The nanobody covers a patch of 6-carboxy-5,6,7,8-tetrahydropterin synthase, from an Acidobacteriota bacterium, where β-strands, loops and one face of a helix meet. This surface mixes charged side chains with aromatic and aliphatic ones.

Target sequence: MPPEFRVRVEARFEAAHFLREYRGISEPLHGHSYKVEAELAARGGGVDGDAIAVDFVSAKRKLELLAKRLDYGCINDVAPFTEINPSAENIAEWFARELQQAVDDENAVVTAVTVWEGPVNSVTYTP

Starting nanobody: QVQLQESGGGLEQAGDSLRLSCAASGLTGRVLAAGWFRQAPGKEREFVAYIRVEDGKTYYTNSVKGRFTISRDNAKNTVYLQMNSLKPEDTAVYYCARKVLEDEDDPYDNTRYWGQGTQVTVSS

Co-folded model of the target and the binder:
């Protein structure tokens, strides 16, 4: 079996959010410093003809563009968070889905996304 | 070069008010939002407030809502933070920021600029 290489890229952003009617109560708007980290692998594993599993320069740029959509804003104003609560879990899934779409033509699979709210609290989504 | 300069920080007593200012120079892109962040010693930088240029909507972190007010003066390219009912927990270095659209053809490809920070200390 070919070896599996996992490429990791990260981006940071600051944003505000609130959870609507969470456990019966809508919380007030509040902000966090977020870090998002994505893990990717080549489809089928291994490396390509240039000994690269995933182009992490390209993957990092795409992750940073996604983060900029939330950066310095209210996450509740960005679809789909206009409809679903922007919990760390939903944010992580959103990054995973959007990044996968962005890298579909690069023979890459998003294998995990971790979102930190502040320095110590995080959620990892594995597609 | 873009420069953001905060001013108005200082030593205050709990219950007092203070107004921070942030003047910007050298901006070449279109400003989308302006905001204030703070960092207490040993803690990570946290969001305090921001204002969106497009519609003037304001957003605040929970701990300052009702006490702090962000505002802008477009003519002076200056952003303010009015800080009322100060608490010792508000002690931090306060940074202003601008979110700026640098590439008009890609509204998601924008840049955030930061000031150097101004110290606010609130004694009990």
């Amino acid at each position: 079996m070919p070896p599996e290489f996992r490429v990791r890229v990260e981006a940071r952003f600051e944003a505000a959010h609130f959870l609507r009617e969470y456990r019966g109560i809508s919380e007030p708007l509040h902000g966090h410093s977020y870090k998002v980290e994505a893990e990717l692998a080549a489809r089928g594993g291994g490396v390509d003809g240039d000994a690269i599993a995933v182009d992490f320069v390209s993957a990092k740029r795409k992750l940073e563009l996604l983060a900029k959509r939330l950066d310095y804003g209210c996450i509740n104003d960005v679809a789909p968070f206009t409809e679903i609560n922007p919990s760390a879990e939903n944010i992580a899934e959103w990054f995973a889905r959007e990044l996968q779409q962005a890298v579909d033509d690069e023979n890459a699979v998003v294998t995990a996304v971790t979102v930190w709210e502040g320095p110590v609290n995080s959620v990892t989504y594995t597609p | 070069q873009v420069q953001l300069q905060e001013s108005g920080g200082g030593l205050e007593q709990a219950g007092d008010s203070l107004r921070l200012s942030c003047a910007a120079s050298g901006l070449t892109g279109r400003v989308l939002a302006a905001g204030w962040f703070r960092q207490a010693p040993g803690k990570e930088r946290e969001f305090v407030a921001y204002i969106r240029v497009e519609d003037g909507k304001t957003y605040y972190t929970n701990s300052v809502k009702g006490r702090f007010t962000i505002s802008r003066d477009n003519a002076k390219n200056t952003v303010y933070l009015q800080m009322n009912s100060l608490k010792p927990e508000d002690t931090a270095v306060y940074y202003c920021a601008r979110k700026v659209l640098e590439d008009e053809d890609d509204p998601y490809d924008n840049t955030r600029y930061w000031g150097q920070g101004t110290q606010v200390t609130v004694s009990s």

All structures and effects on binding here are computed, not measured. Numbering is sequential along each chain, with no antibody scheme, and residues are the binder's unless marked as the target's. Each design is compared with its parent, the best design so far.

## Design 1: positions 35, 50, 97, 108

According to the prediction, G35->S + Y50->G + A97->Y + Y108->W makes the binder worse at holding the target. The mutations span all three CDRs. Neither this design nor the start docks reliably, so contacts cannot explain the difference. The start remains the parent.

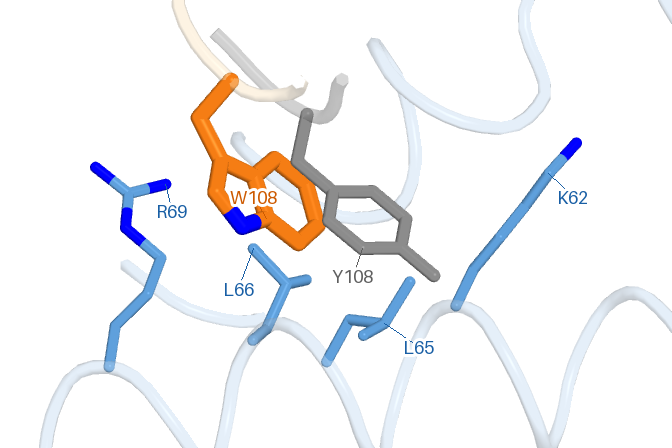
Y108->W near target K62, L65, L66 and R69, with the old binder laid onto the new pose (old side chain gray, new orange, target blue). Here and below, any dashes link polar atoms that lie close in one sampled model; the description keeps to bonds found in a majority of the models.

## Design 2: positions 52, 104, 111, 112

What R52->Q + E104->D + T111->K + R112->Q produces is tighter predicted binding. A defined pose now appears: Q52 in CDR2 hydrogen-bonds to the backbone of target Y72, while Q112 in CDR3 rests against that tyrosine and hydrogen-bonds to it. D104 and K111 make no lasting contact. Neutral amides may fit around the tyrosine better than long, charged arginines, though no mutation is isolated. All four carry forward.

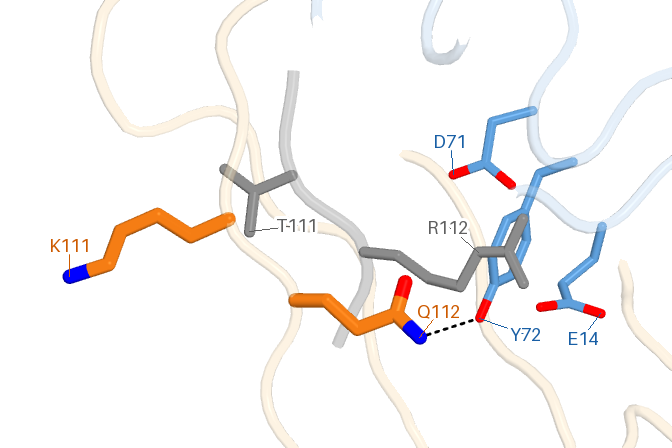
R112->Q and T111->K with target E14, D71 and Y72.

## Design 3: positions 50, 108

The Y50->E + Y108->F change sharply decreases predicted affinity. In the parent, Y50 of CDR2 lies against target E14, A15, Y72 and G73 and hydrogen-bonds to the backbone of target A16 and G73. Y108 of CDR3 leans on target K68 and R69. The variant has no reliable pose, perhaps because glutamate removes a ring and brings negative charge near target E14.

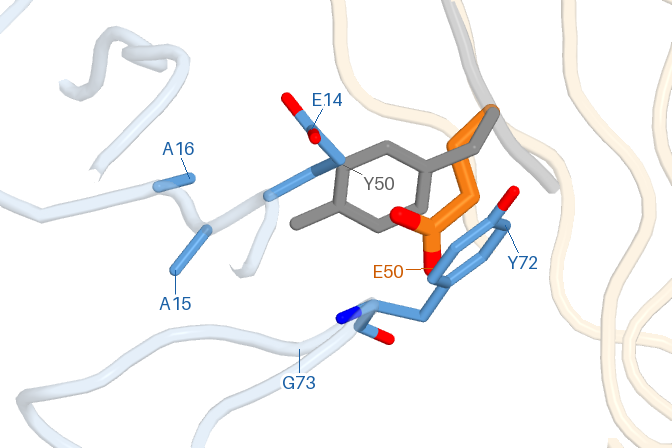
Y50->E, laid onto the parent's pose, with target E14, A15, A16, Y72 and G73.

## Design 4: positions 52, 104, 108, 112

With Q52->T + D104->E + Y108->D + Q112->D, the modelled complex seems much more loosely bound. Both glutamines that held target Y72 are replaced, along with the ring at 108, and the pose becomes uncertain. Threonine and aspartate may be too short to make the same hydrogen bonds.

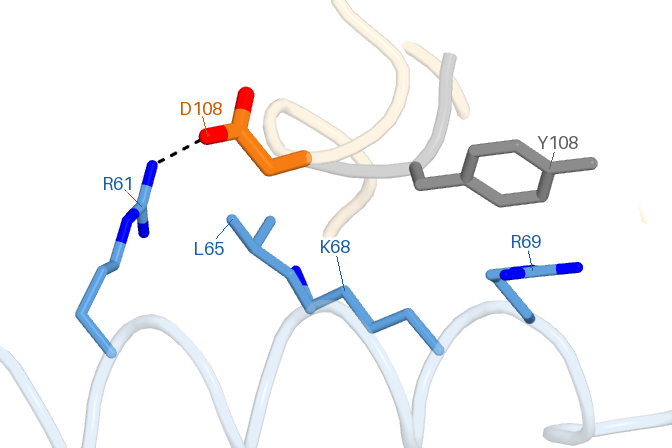
Y108->D with target R61, L65, K68 and R69.

## Design 5: positions 35, 50, 52, 59

G35->Y + Y50->F + Q52->E + Y59->W is predicted to make the binder far worse at holding the target. In the parent, G35 of CDR1 grazes target Y72, and Y59 of CDR2 rests on target A16, L29 and C74. No dependable pose survives. Larger rings could crowd these spots, while F50 lacks the tyrosine hydroxyl and E52 lacks glutamine's hydrogen-bond donor.

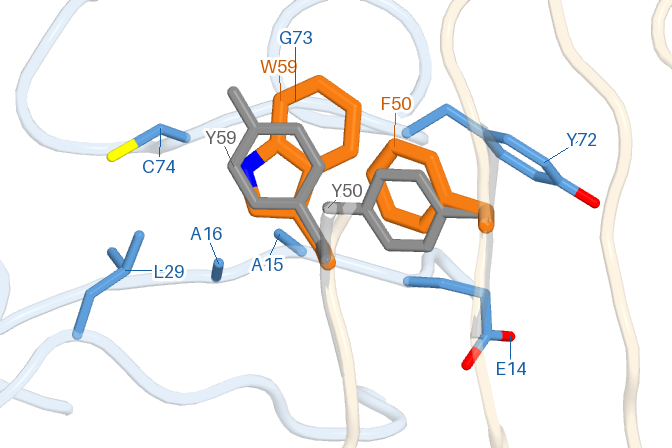
Y50->F and Y59->W, laid onto the parent's pose, with target A15, A16, L29, Y72 and C74.

## Design 6: positions 35, 50, 108, 109

What G35->S + Y50->S + Y108->R + D109->I produces is much weaker predicted binding, with no settled pose. D109 in CDR3 forms salt bridges with target R61 and K68 in the parent. Removing that acid and adding arginine beside a basic helix is plausibly unfavorable, as is losing the Y50 ring.

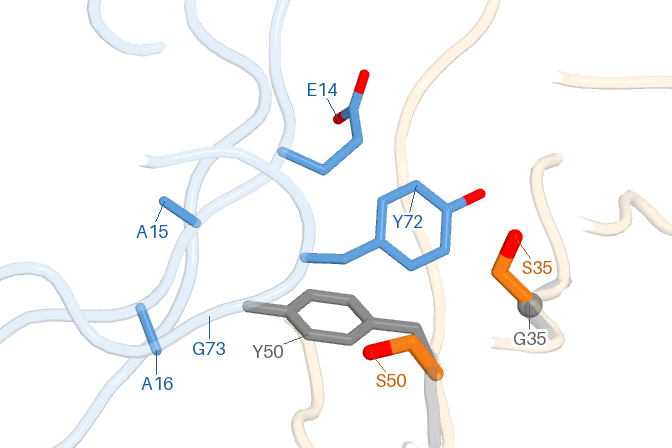
Y50->S and G35->S, laid onto the parent's pose, with target E14, A15, A16, Y72 and G73.

## Design 7: positions 29, 106

Within the binder, G29->L + D106->Q greatly increases predicted affinity. Neither position, in CDR1 and CDR3 respectively, touches the target steadily before or after, but the pose shifts. Framework F47 moves from target E14 and H32 to target A16 and H30, and E44 trades a salt bridge with target R12 for packing against target P119. The effect may be indirect, through loop shape or charge. Both mutations carry forward.

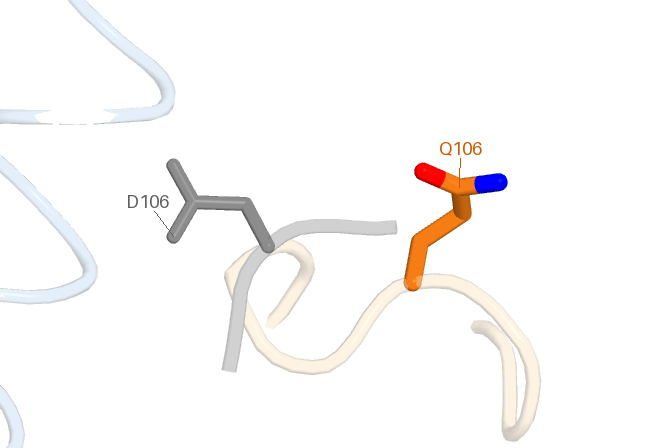
D106->Q, with the old binder laid onto the new pose and no target residue close enough to draw.

## Design 8: positions 35, 50

With G35->F + Y50->Q, the modelled complex seems far more loosely bound. In the new parent, Y50 contacts target E14, A15 and Y72 and hydrogen-bonds to the target A15 backbone. The variant cannot be placed reliably. Glutamine offers no aromatic face, and F35 may crowd target Y72.

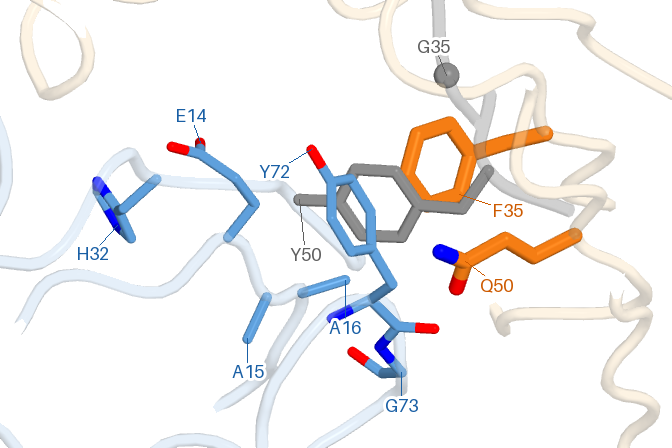
Y50->Q and G35->F with target E14, A15, H32 and Y72.

## Design 9: positions 55, 102

According to the prediction, D55->N + E102->L makes the binder better at holding the target. These CDR2 and CDR3 positions make no persistent contact in either design. Elsewhere, Q52 loses a hydrogen bond to the target D71 backbone, and the P107 backbone loses one to target K68, so contacts do not explain the gain. Both mutations carry forward.

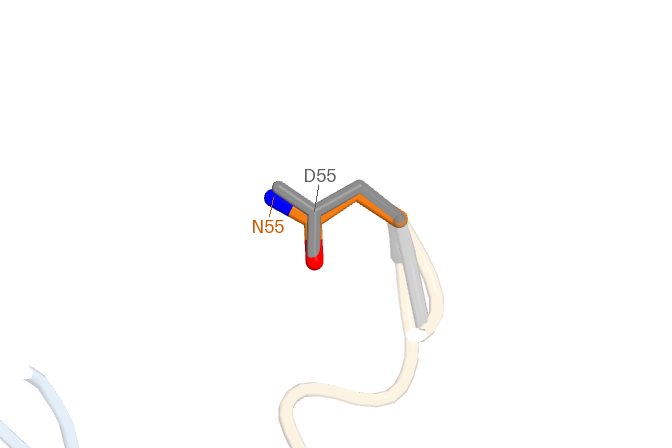
D55->N, with no target residue close enough to draw.

## Design 10: positions 108, 112

Y108->G + Q112->R produces much weaker predicted binding. In this parent, Y108 lies on target R61 and L65, and Q112 packs and hydrogen-bonds with target E14 and Y72. The variant has no trustworthy pose. Glycine leaves no side chain for the helix, and arginine may fit poorly despite the nearby acid.

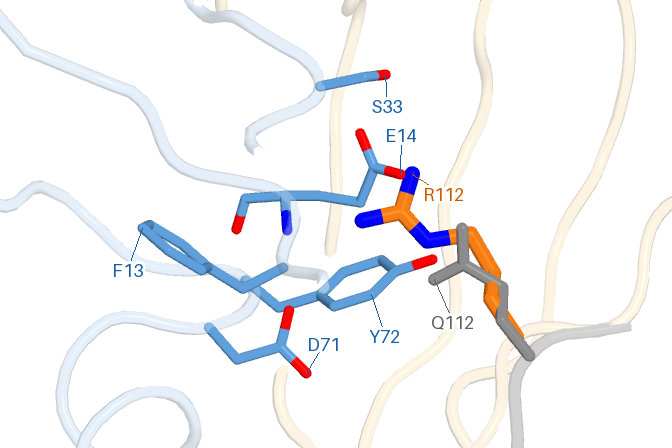
Q112->R, laid onto the parent's pose, with target F13, E14, S33, D71 and Y72.

## Design 11: positions 50, 59, 99, 108

The Y50->D + Y59->F + K99->L + Y108->N change greatly decreases predicted affinity and leaves the pose unresolved. In the parent, K99 of CDR3 lies along target Y72 and forms a salt bridge with target D71, which leucine cannot do. Three interface tyrosines change too, so the cost cannot be apportioned.

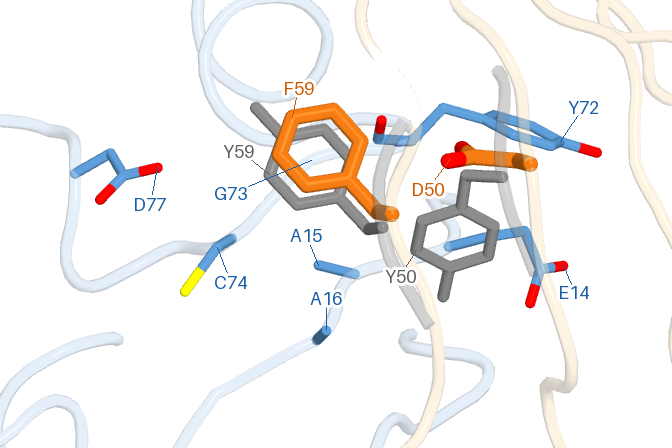
Y59->F and Y50->D, laid onto the parent's pose, with target E14, A15, Y72, G73 and C74.

## Design 12: positions 50, 59

With Y50->H + Y59->L, the modelled complex seems much more loosely bound. H50 still touches target Y72 but loses target E14, A15 and G73, along with the backbone hydrogen bond. L59 keeps the contacts with target G73 and C74 and adds target L29. That suggests the smaller ring at 50 is the main problem.

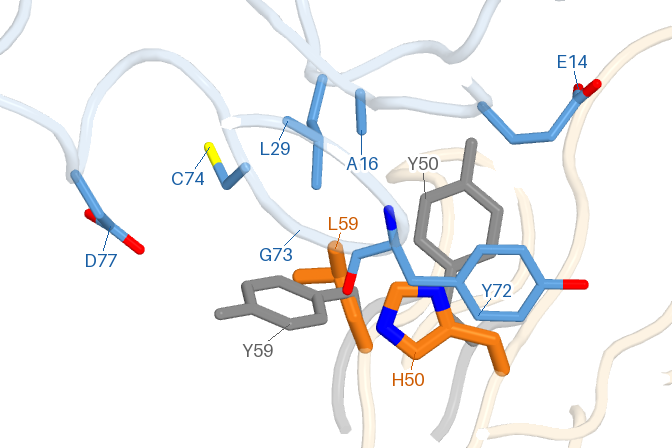
Y50->H and Y59->L with target E14, L29, Y72, G73 and C74.

## Design 13: positions 35, 50

G35->P + Y50->F is predicted to make the binder far worse at holding the target. P35 presses on target Y72, and F50 keeps target A15, Y72 and G73 but loses target E14 and the backbone hydrogen bond. The pose shifts: F47 leaves target A16 and H30 for target E14, and Y59 leaves target G73 for target A16 and L29. The missing hydroxyl may matter, though proline could also distort the binder's backbone.

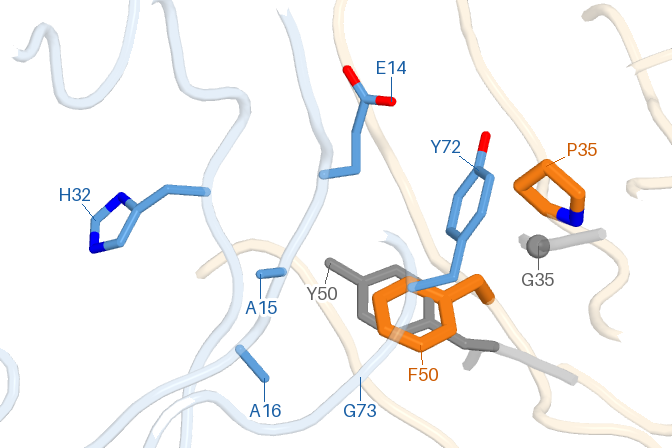
Y50->F and G35->P with target E14, A15, Y72 and G73.

## Design 14: positions 59, 97

What Y59->S + A97->L produces is far weaker predicted binding, without a reliable pose. Serine is probably too small to cover target G73 and C74 as Y59 does. A97, at the base of CDR3, only brushes target Y72, and leucine may overfill that space.

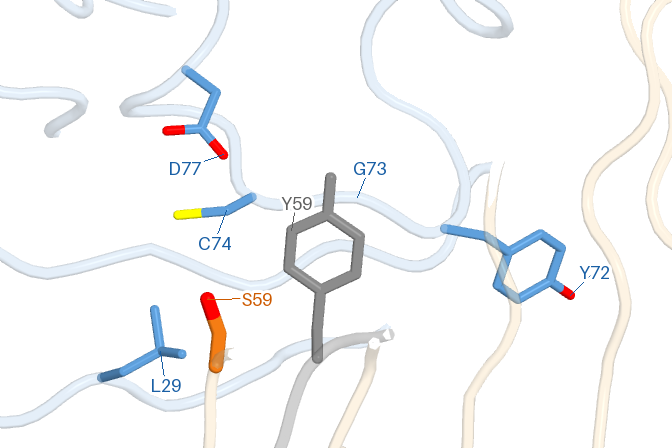
Y59->S with target L29, Y72, G73, C74 and D77.

## Design 15: positions 101, 108

Within the binder, L101->A + Y108->D decreases predicted affinity. Position 101 in CDR3 has no stable contact either way, and D108 still meets target R61 and L65. Aspartate probably covers them less well than a ring, although an indirect effect of A101 is possible.

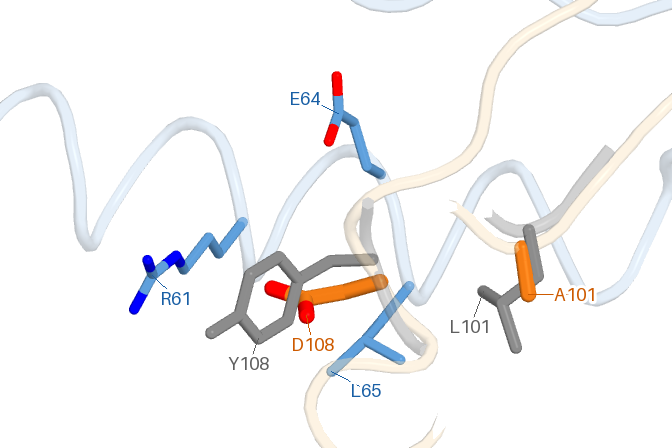
Y108->D and L101->A with target R61, E64 and L65.

## Design 16: positions 59, 108

With Y59->K + Y108->K, the modelled complex seems far more loosely bound, and its pose is uncertain. Flexible, charged chains replace the rings that lie on the target's loop and helix. K108 may also be repelled by target R61 and K68.

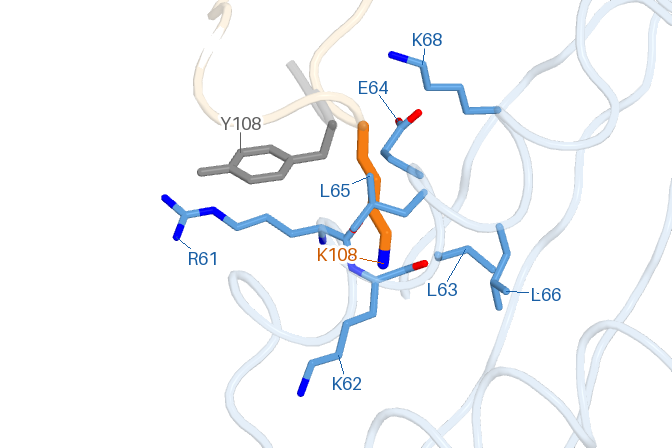
Y108->K, laid onto the parent's pose, with target R61, K62, L65 and K68.

## What this target wants

The best design overall is design 9, predicted to bind far better than the start. It carries G29->L + R52->Q + D55->N + E102->L + E104->D + D106->Q + T111->K + R112->Q.

Final nanobody: QVQLQESGGGLEQAGDSLRLSCAASGLTLRVLAAGWFRQAPGKEREFVAYIQVENGKTYYTNSVKGRFTISRDNAKNTVYLQMNSLKPEDTAVYYCARKVLLDDDQPYDNKQYWGQGTQVTVSS

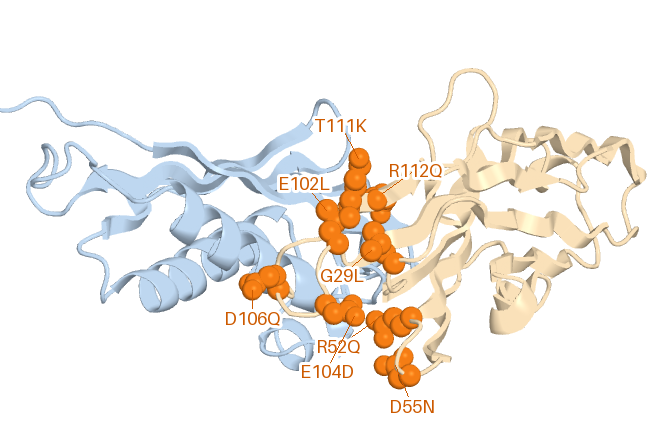
The whole final complex, with the target pale blue, the binder pale orange and side chains that differ from the start as orange spheres.

The predictions favor a binder that surrounds target Y72. A33, F37, Y50, K99 and Q112 pack around it, and neutral glutamines at 52 and 112 hydrogen-bond to it. Tyrosine suits position 50, apparently because it offers both a broad ring and a hydroxyl for the target backbone. Every design replacing it fares worse, although none changes it alone.

Around that core, the predictions favor tyrosine at 59 for target G73 and C74, and at 108, beside P107, for the target helix. Lysines at 57 and 99 pair with target D77 and D71 respectively. The framework contributes too: aromatic F47 covers target A16, H30 and G31, while T61 and N62 hydrogen-bond to the target L29 backbone.

Designs that enlarge 35 or 97, or put charge at 50, 59 or 108, are predicted to bind worse, always with other mutations present. Removing acids outside the interface, at 55, 102 and 106, accompanies predicted gains, though the reason is uncertain.